Student: The target is a bacterial four helix bundle protein: MKKGYLSLDKLEVYQLSRELSKIAWEIYDTLDWKNKKIIGDQFITAADSVGANVAEGFGRFHYLDKVKFYFNARGSLLESRHWLEILNERKMVFSQAKKKFLRCYQNLRPALNGLIDSTMKAKENQPLP

The starting minibinder is: ELERLRRQLEAAAPSIDPEDLRFLQNAYDFIERIERRQGPDSPDFQYLARQFERLLRLIAANQ

How does it sit?

Tutor: Every structure and outcome here is predicted from modelled complexes, not measured. The binder lays its second and third helices against the target's helices. Binder F23 and F30 cover hydrophobic patches, while L48, Q51 and L55 gather around target F71. Binder D20 forms salt bridges with target R74 and R109, and binder R54 pairs with target E79. Each trial alters the parent sequence, meaning the best design so far.

Student: The first trial is I31K/I59V/N62F. Binder I31 grazes target F71, I59 rests on target L78, and N62 skims target L78, R81 and H82. Does this variant hold on more tightly?

Tutor: Seemingly not; its predicted grip loosens greatly. V59 keeps L78 and F62 settles against L78, R81 and H82, but K31 finds no steady partner. A charge near hydrophobic F71 may be costly, though no swap is isolated.

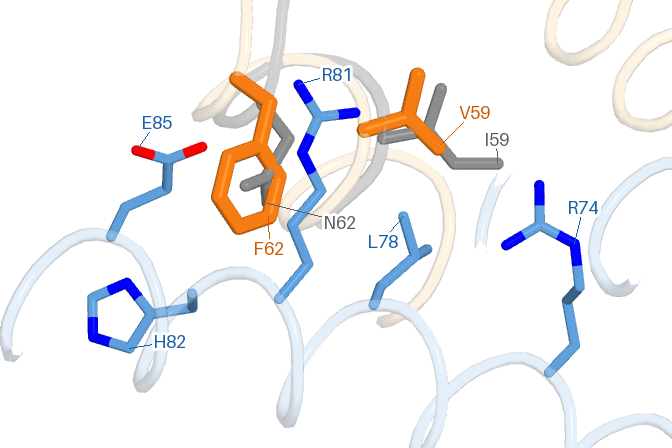
N62F and I59V near target L78, R81 and H82, with old side chains gray, new ones orange and target residues blue. In every panel, a dashed line is a polar contact in that particular model; some don't hold up in repeat predictions, and the text doesn't count them.

Student: Binder Y47 lies on target K68 and hydrogen-bonds to N72, L55 meets target F71 and R74, and I59 meets target L78. Does Y47F/L55I/I59T help or hurt?

Tutor: It helps, by prediction, and becomes the parent sequence. F47 keeps K68 without the hydrogen bond, I55 adds L78 as T59 draws back from it, and binder I31 settles onto F71. Better hydrophobic fit may explain it, but the swaps share the credit.

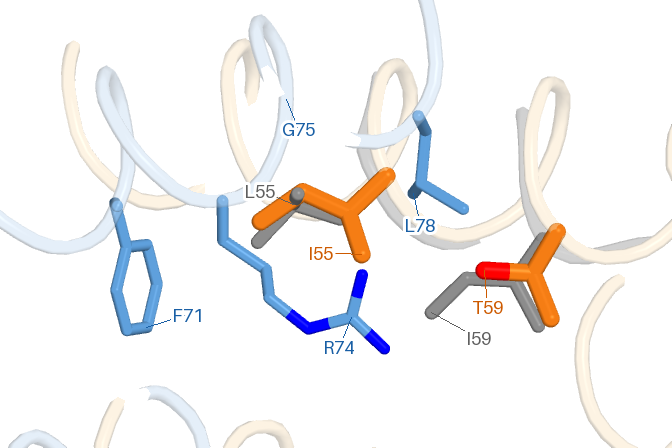
L55I and I59T beside target F71, R74 and L78.

Student: Binder F23 covers target R74, N113 and I116. Would F23D hurt how the binder sticks?

Tutor: No, likely no real effect is the prediction, so the parent stays. D23 hydrogen-bonds to N113 but sits near the like charge of target D117, and binder D17 loses its salt bridge. New polar contacts may offset the lost packing.

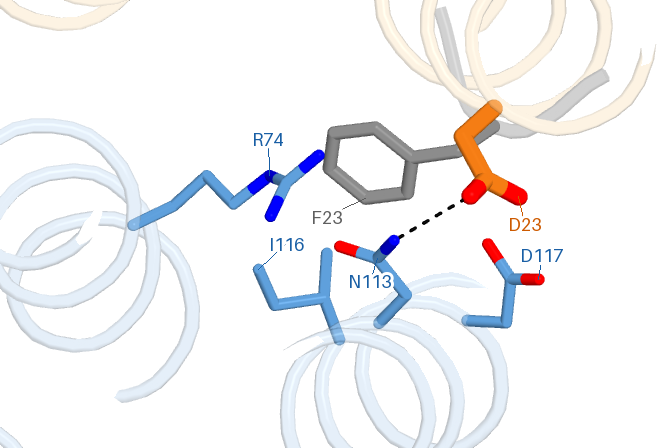
F23D among target R74, N113, I116 and D117.

Student: Binder D20 pairs with target R74 and R109, N26 brushes target D117 and M120, and R54 meets target G75 and E79. Does D20W/N26K/R54Q hold on more tightly?

Tutor: Seemingly not; its modelled grip is far looser. None of the new residues makes steady contact, and the binder shifts position. Removing salt bridges from both helices is a plausible cause.

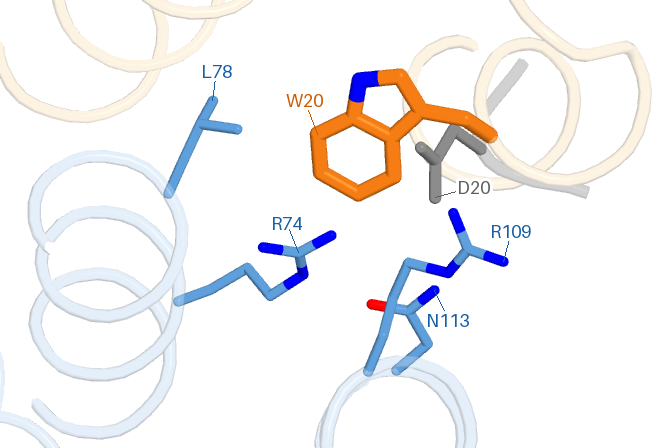
D20W near target R74, R109 and N113.

Student: Binder F30, on the second helix, nestles among target L64, V67, M120, K123 and E124. Does F30S help or hurt?

Tutor: It hurts predicted binding badly. Serine keeps M120 and hydrogen-bonds to E124, but gives up the rest, and binder I34 loses L64. It is probably too small to fill the space the ring occupies.

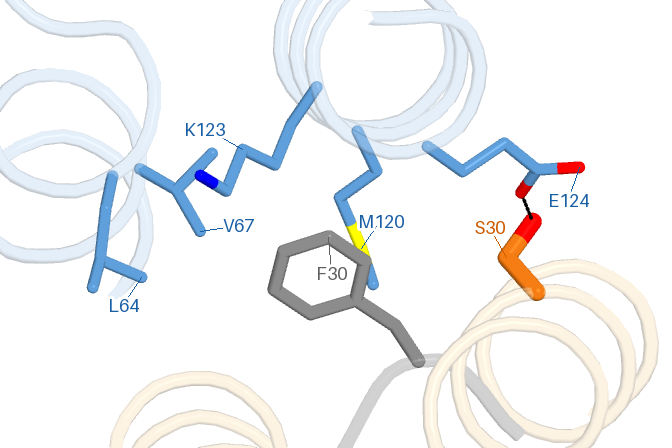
F30S among target L64, V67, M120, K123 and E124.

Student: Binder F47, on the third helix, leans on target K68. Would F47E hurt?

Tutor: No, little effect is expected. Glutamate still lies against K68 and adds a salt bridge, which may be a fair trade for the ring. The parent keeps F47.

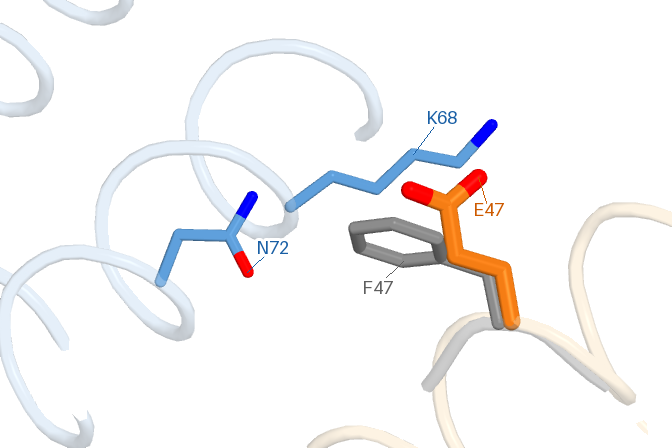
F47E beside target K68 and N72.

Student: Binder E19 only skims target R109 and N113. Does the E19D variant grip more tightly?

Tutor: Seemingly not; its predicted grip stays similar. The shorter acid just brushes N113, suggesting that this position contributes little.

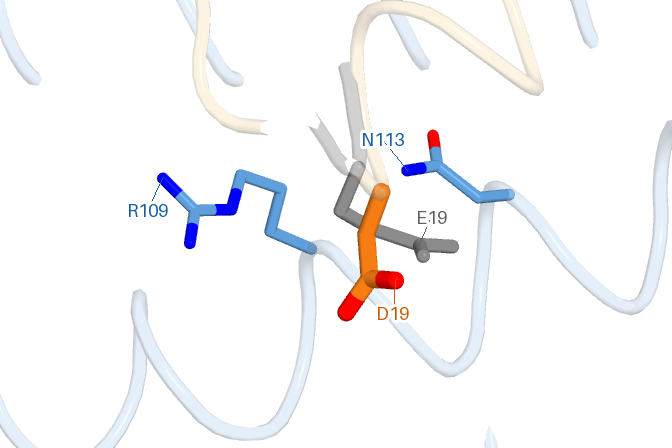
E19D near target R109 and N113.

Student: Binder R37 forms a salt bridge with target E124 but sits near positive K123. Does R37T help or hurt?

Tutor: Neither, in the model. Threonine makes no lasting contact. Losing an attraction and a repulsion together may even out.

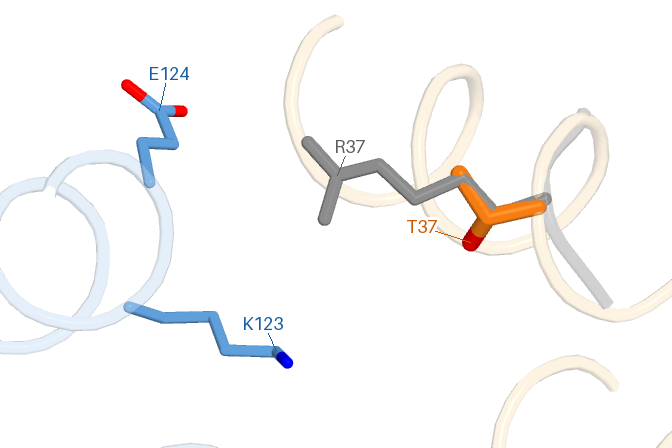
R37T near target K123 and E124.

Student: E19Q/D20A/R37N changes those same binder positions along with D20, which bridges the target arginines and hydrogen-bonds to N113. Would it hurt?

Tutor: Yes, it's predicted to hurt. Q19 grazes target P110, A20 hardly reaches R109, and N37 rests on target L128. Since other swaps at 19 and 37 are tolerated, losing D20 is the likeliest cause, though it isn't tested alone.

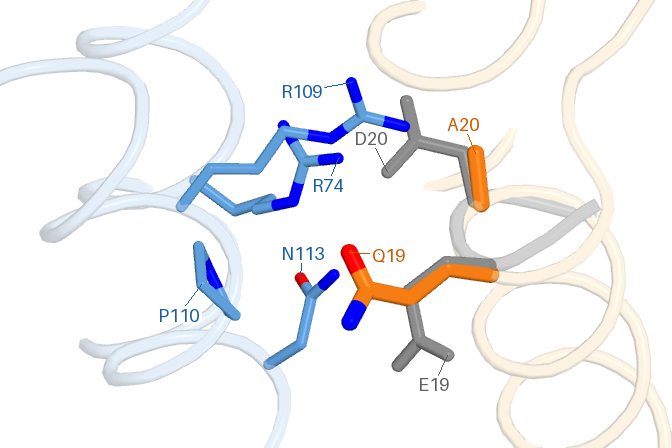
D20A and E19Q near target R74, R109, P110 and N113.

Student: Binder F47 touches target K68, Q51 touches target F71, and I55 spans target F71, R74 and L78. Does F47D/Q51Y/I55L hold on more tightly?

Tutor: Seemingly not; its computed grip weakens sharply. D47 forms a salt bridge with K68, Y51 spreads over K68, F71 and N72, and L55 lets go of L78. These contacts don't explain so large a drop.

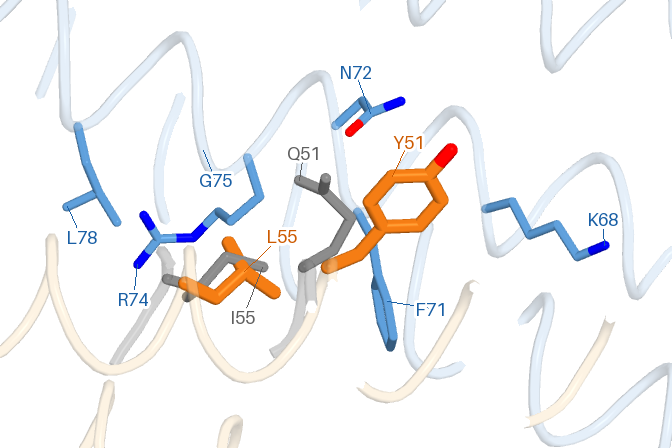
I55L and Q51Y near target K68, F71, N72, R74 and L78.

Student: Binder D17, in a loop, pairs with target R109. Does D17E help or hurt?

Tutor: Neither, by prediction. The longer glutamate loses the salt bridge and only brushes R109, so that pairing seems dispensable, perhaps because binder D20 also holds this arginine.

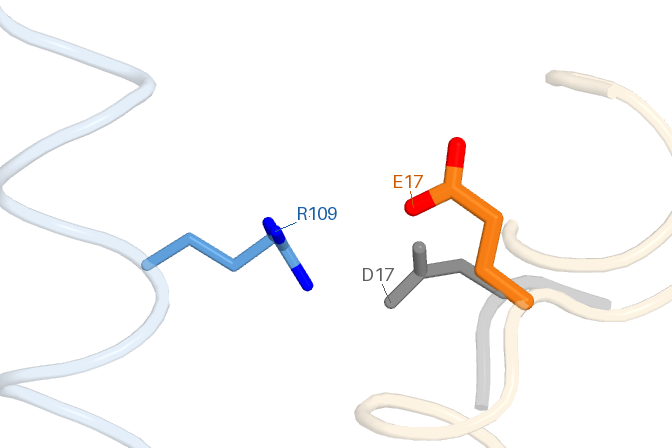
D17E beside target R109.

Student: Back at binder F23, lying over target R74, N113 and I116, would F23Y hurt?

Tutor: Yes, it's expected to hurt. Tyrosine touches the same residues, so the contacts offer no explanation. Perhaps a hydroxyl at the ring's tip fits poorly in a spot that the shorter, tolerated aspartate never reaches.

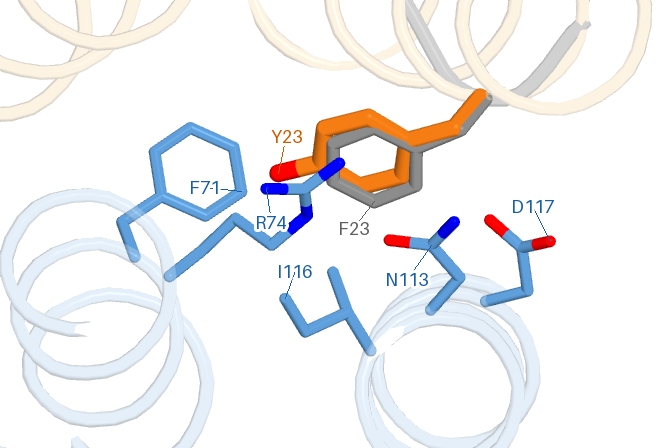
F23Y among target R74, N113, I116 and D117.

Student: Binder D20 holds the target arginines, N26 skims target D117 and M120, and F30 fills the patch around target L64. Does D20I/N26I/F30V hold on more tightly?

Tutor: Seemingly not; it is predicted to do far worse. Its placement is too uncertain to read contacts from. Losing both the acid and the large ring probably removes too much support.

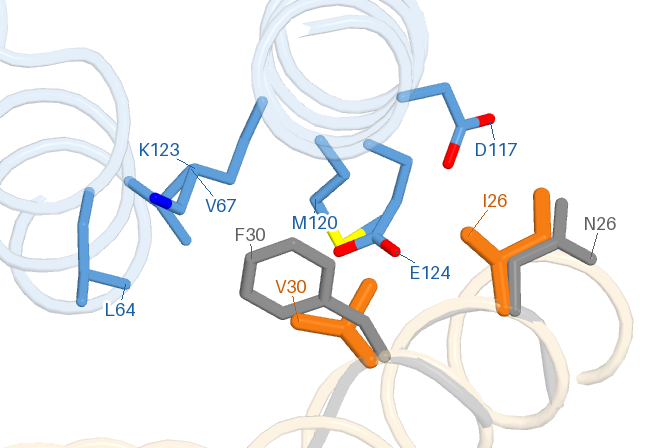
F30V and N26I, laid onto the parent's pose, near target L64, V67, D117 and M120.

Student: Binder R33 lies against target E124 in a salt bridge. Does R33K help or hurt?

Tutor: Neither, as modelled. Lysine keeps the salt bridge with less packing, so either positive side chain appears to serve.

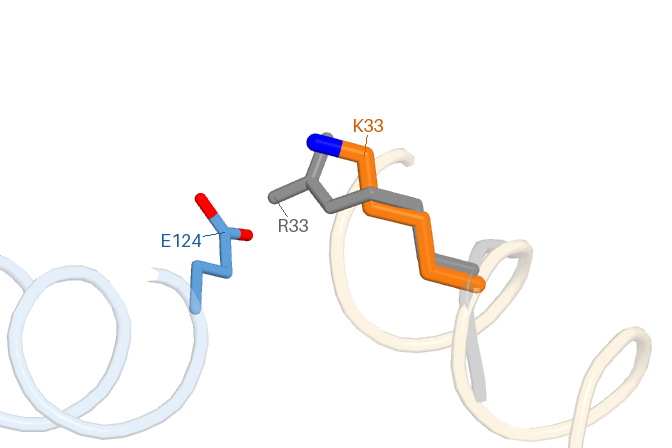
R33K beside target E124.

Student: Binder A27 sits just within reach of target F71 and M120. Would A27V hurt how the binder sticks?

Tutor: Yes, it's predicted to hurt. Valine presses on both, but binder I55 loses F71, F23 loses target R74, and D17 loses its salt bridge. The added bulk may wedge the surfaces apart.

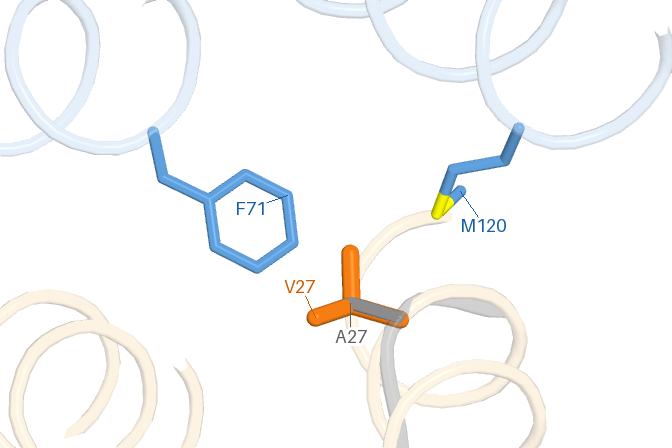
A27V near target F71 and M120.

Student: Binder N62, near the end of the third helix, hydrogen-bonds to the backbone of target L78. Does the N62Q variant hold on more tightly?

Tutor: Seemingly yes; predicted binding improves, and this becomes the parent sequence. Glutamine keeps that bond and also lies against target R81. Its extra methylene probably supplies the reach.

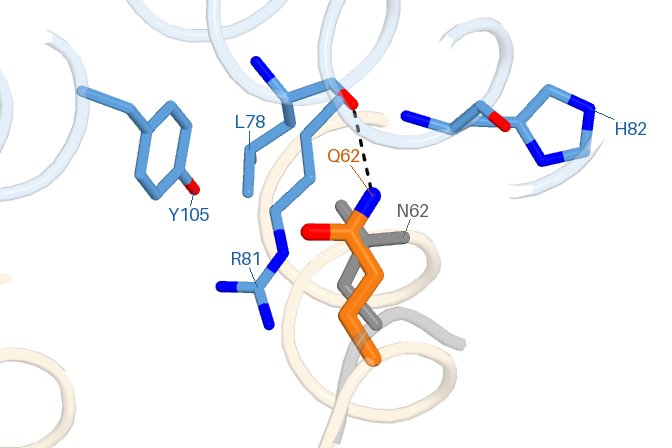
N62Q near target L78, R81, H82 and Y105.

Student: Binder F30 still sits among target L64, V67, M120, K123 and E124. Does F30D help or hurt?

Tutor: It hurts greatly in the prediction. Aspartate retains only M120, and binder I34 again loses L64. As with serine, a small polar group seems unable to replace the ring.

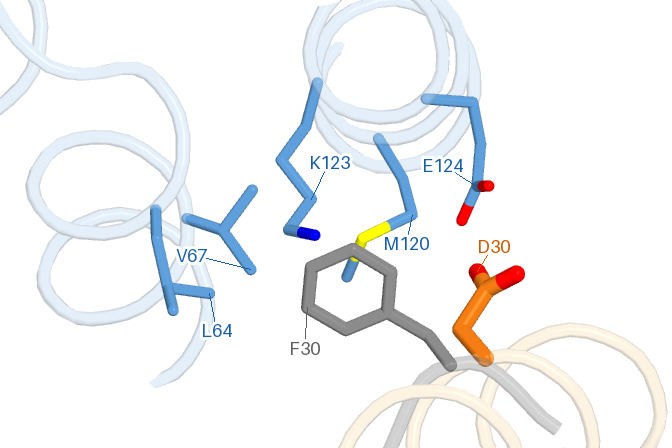
F30D among target L64, V67, M120, K123 and E124.

Student: Binder I31 rests on target F71. Would I31V hurt?

Tutor: No, no real effect is predicted, and I31 stays. Valine still meets F71, as binder A27 now does, so a slightly smaller hydrophobic residue seems sufficient.

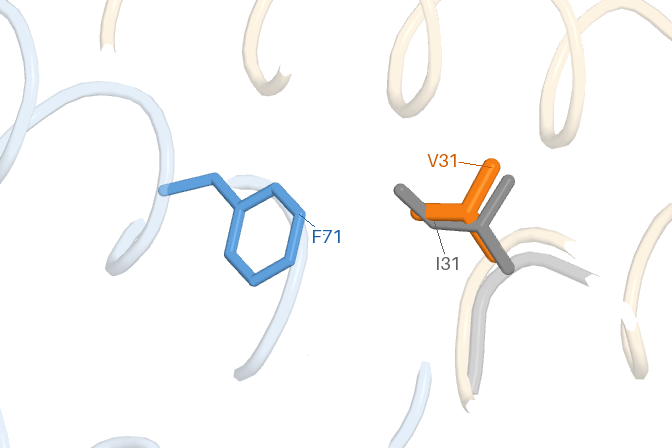
I31V beside target F71.

Student: Binder F23 covers target R74, N113 and I116, F47 touches target K68, and R54 meets target G75 and E79. Does F23K/F47T/R54D grip more tightly?

Tutor: Seemingly not; the prediction is far worse, with no reliable placement. K23 could repel R74 and D54 could repel E79, but that is inferred from the parent's arrangement.

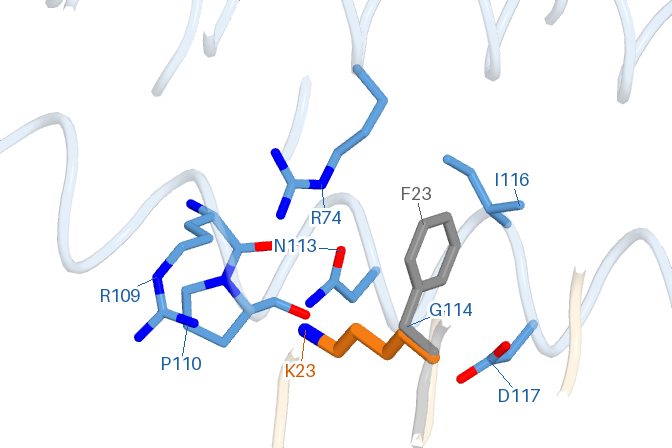
F23K, laid onto the parent's pose, near target R74, N113, I116 and D117.

Student: Which design comes out best?

Tutor: The one carrying Y47F/L55I/I59T/N62Q, which is predicted to bind far better than the start and has a confidently modelled interface: ELERLRRQLEAAAPSIDPEDLRFLQNAYDFIERIERRQGPDSPDFQFLARQFERILRLTAAQQ

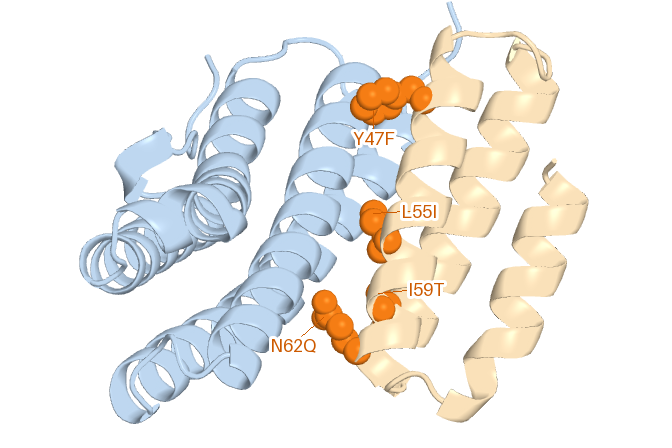
The final complex, with the target pale blue, the binder pale orange and side chains that differ from the start as orange spheres.

Student: So what does this target want from a binder?

Tutor: The predictions favor hydrophobic packing flanked by matched charges. The clearest case is a large ring at binder position 30, against target L64, V67 and M120. They also favor an acid at 20 for target R74 and R109, and arginine at 54 for target E79, though that evidence comes from combined swaps.

Around target F71, they favor a small residue at binder 27 and a hydrophobic one at 31, with Q51 and I55 in the best design. Glutamine at 62 reaches both the backbone of target L78 and R81. Position 23 accepts phenylalanine or aspartate, while 17, 19, 33, 37 and 47 tolerate the single swaps tried.

They disfavor small polar residues at 30, valine's bulk at 27, tyrosine at 23, and combinations that remove the charge pairs at 20 or 54.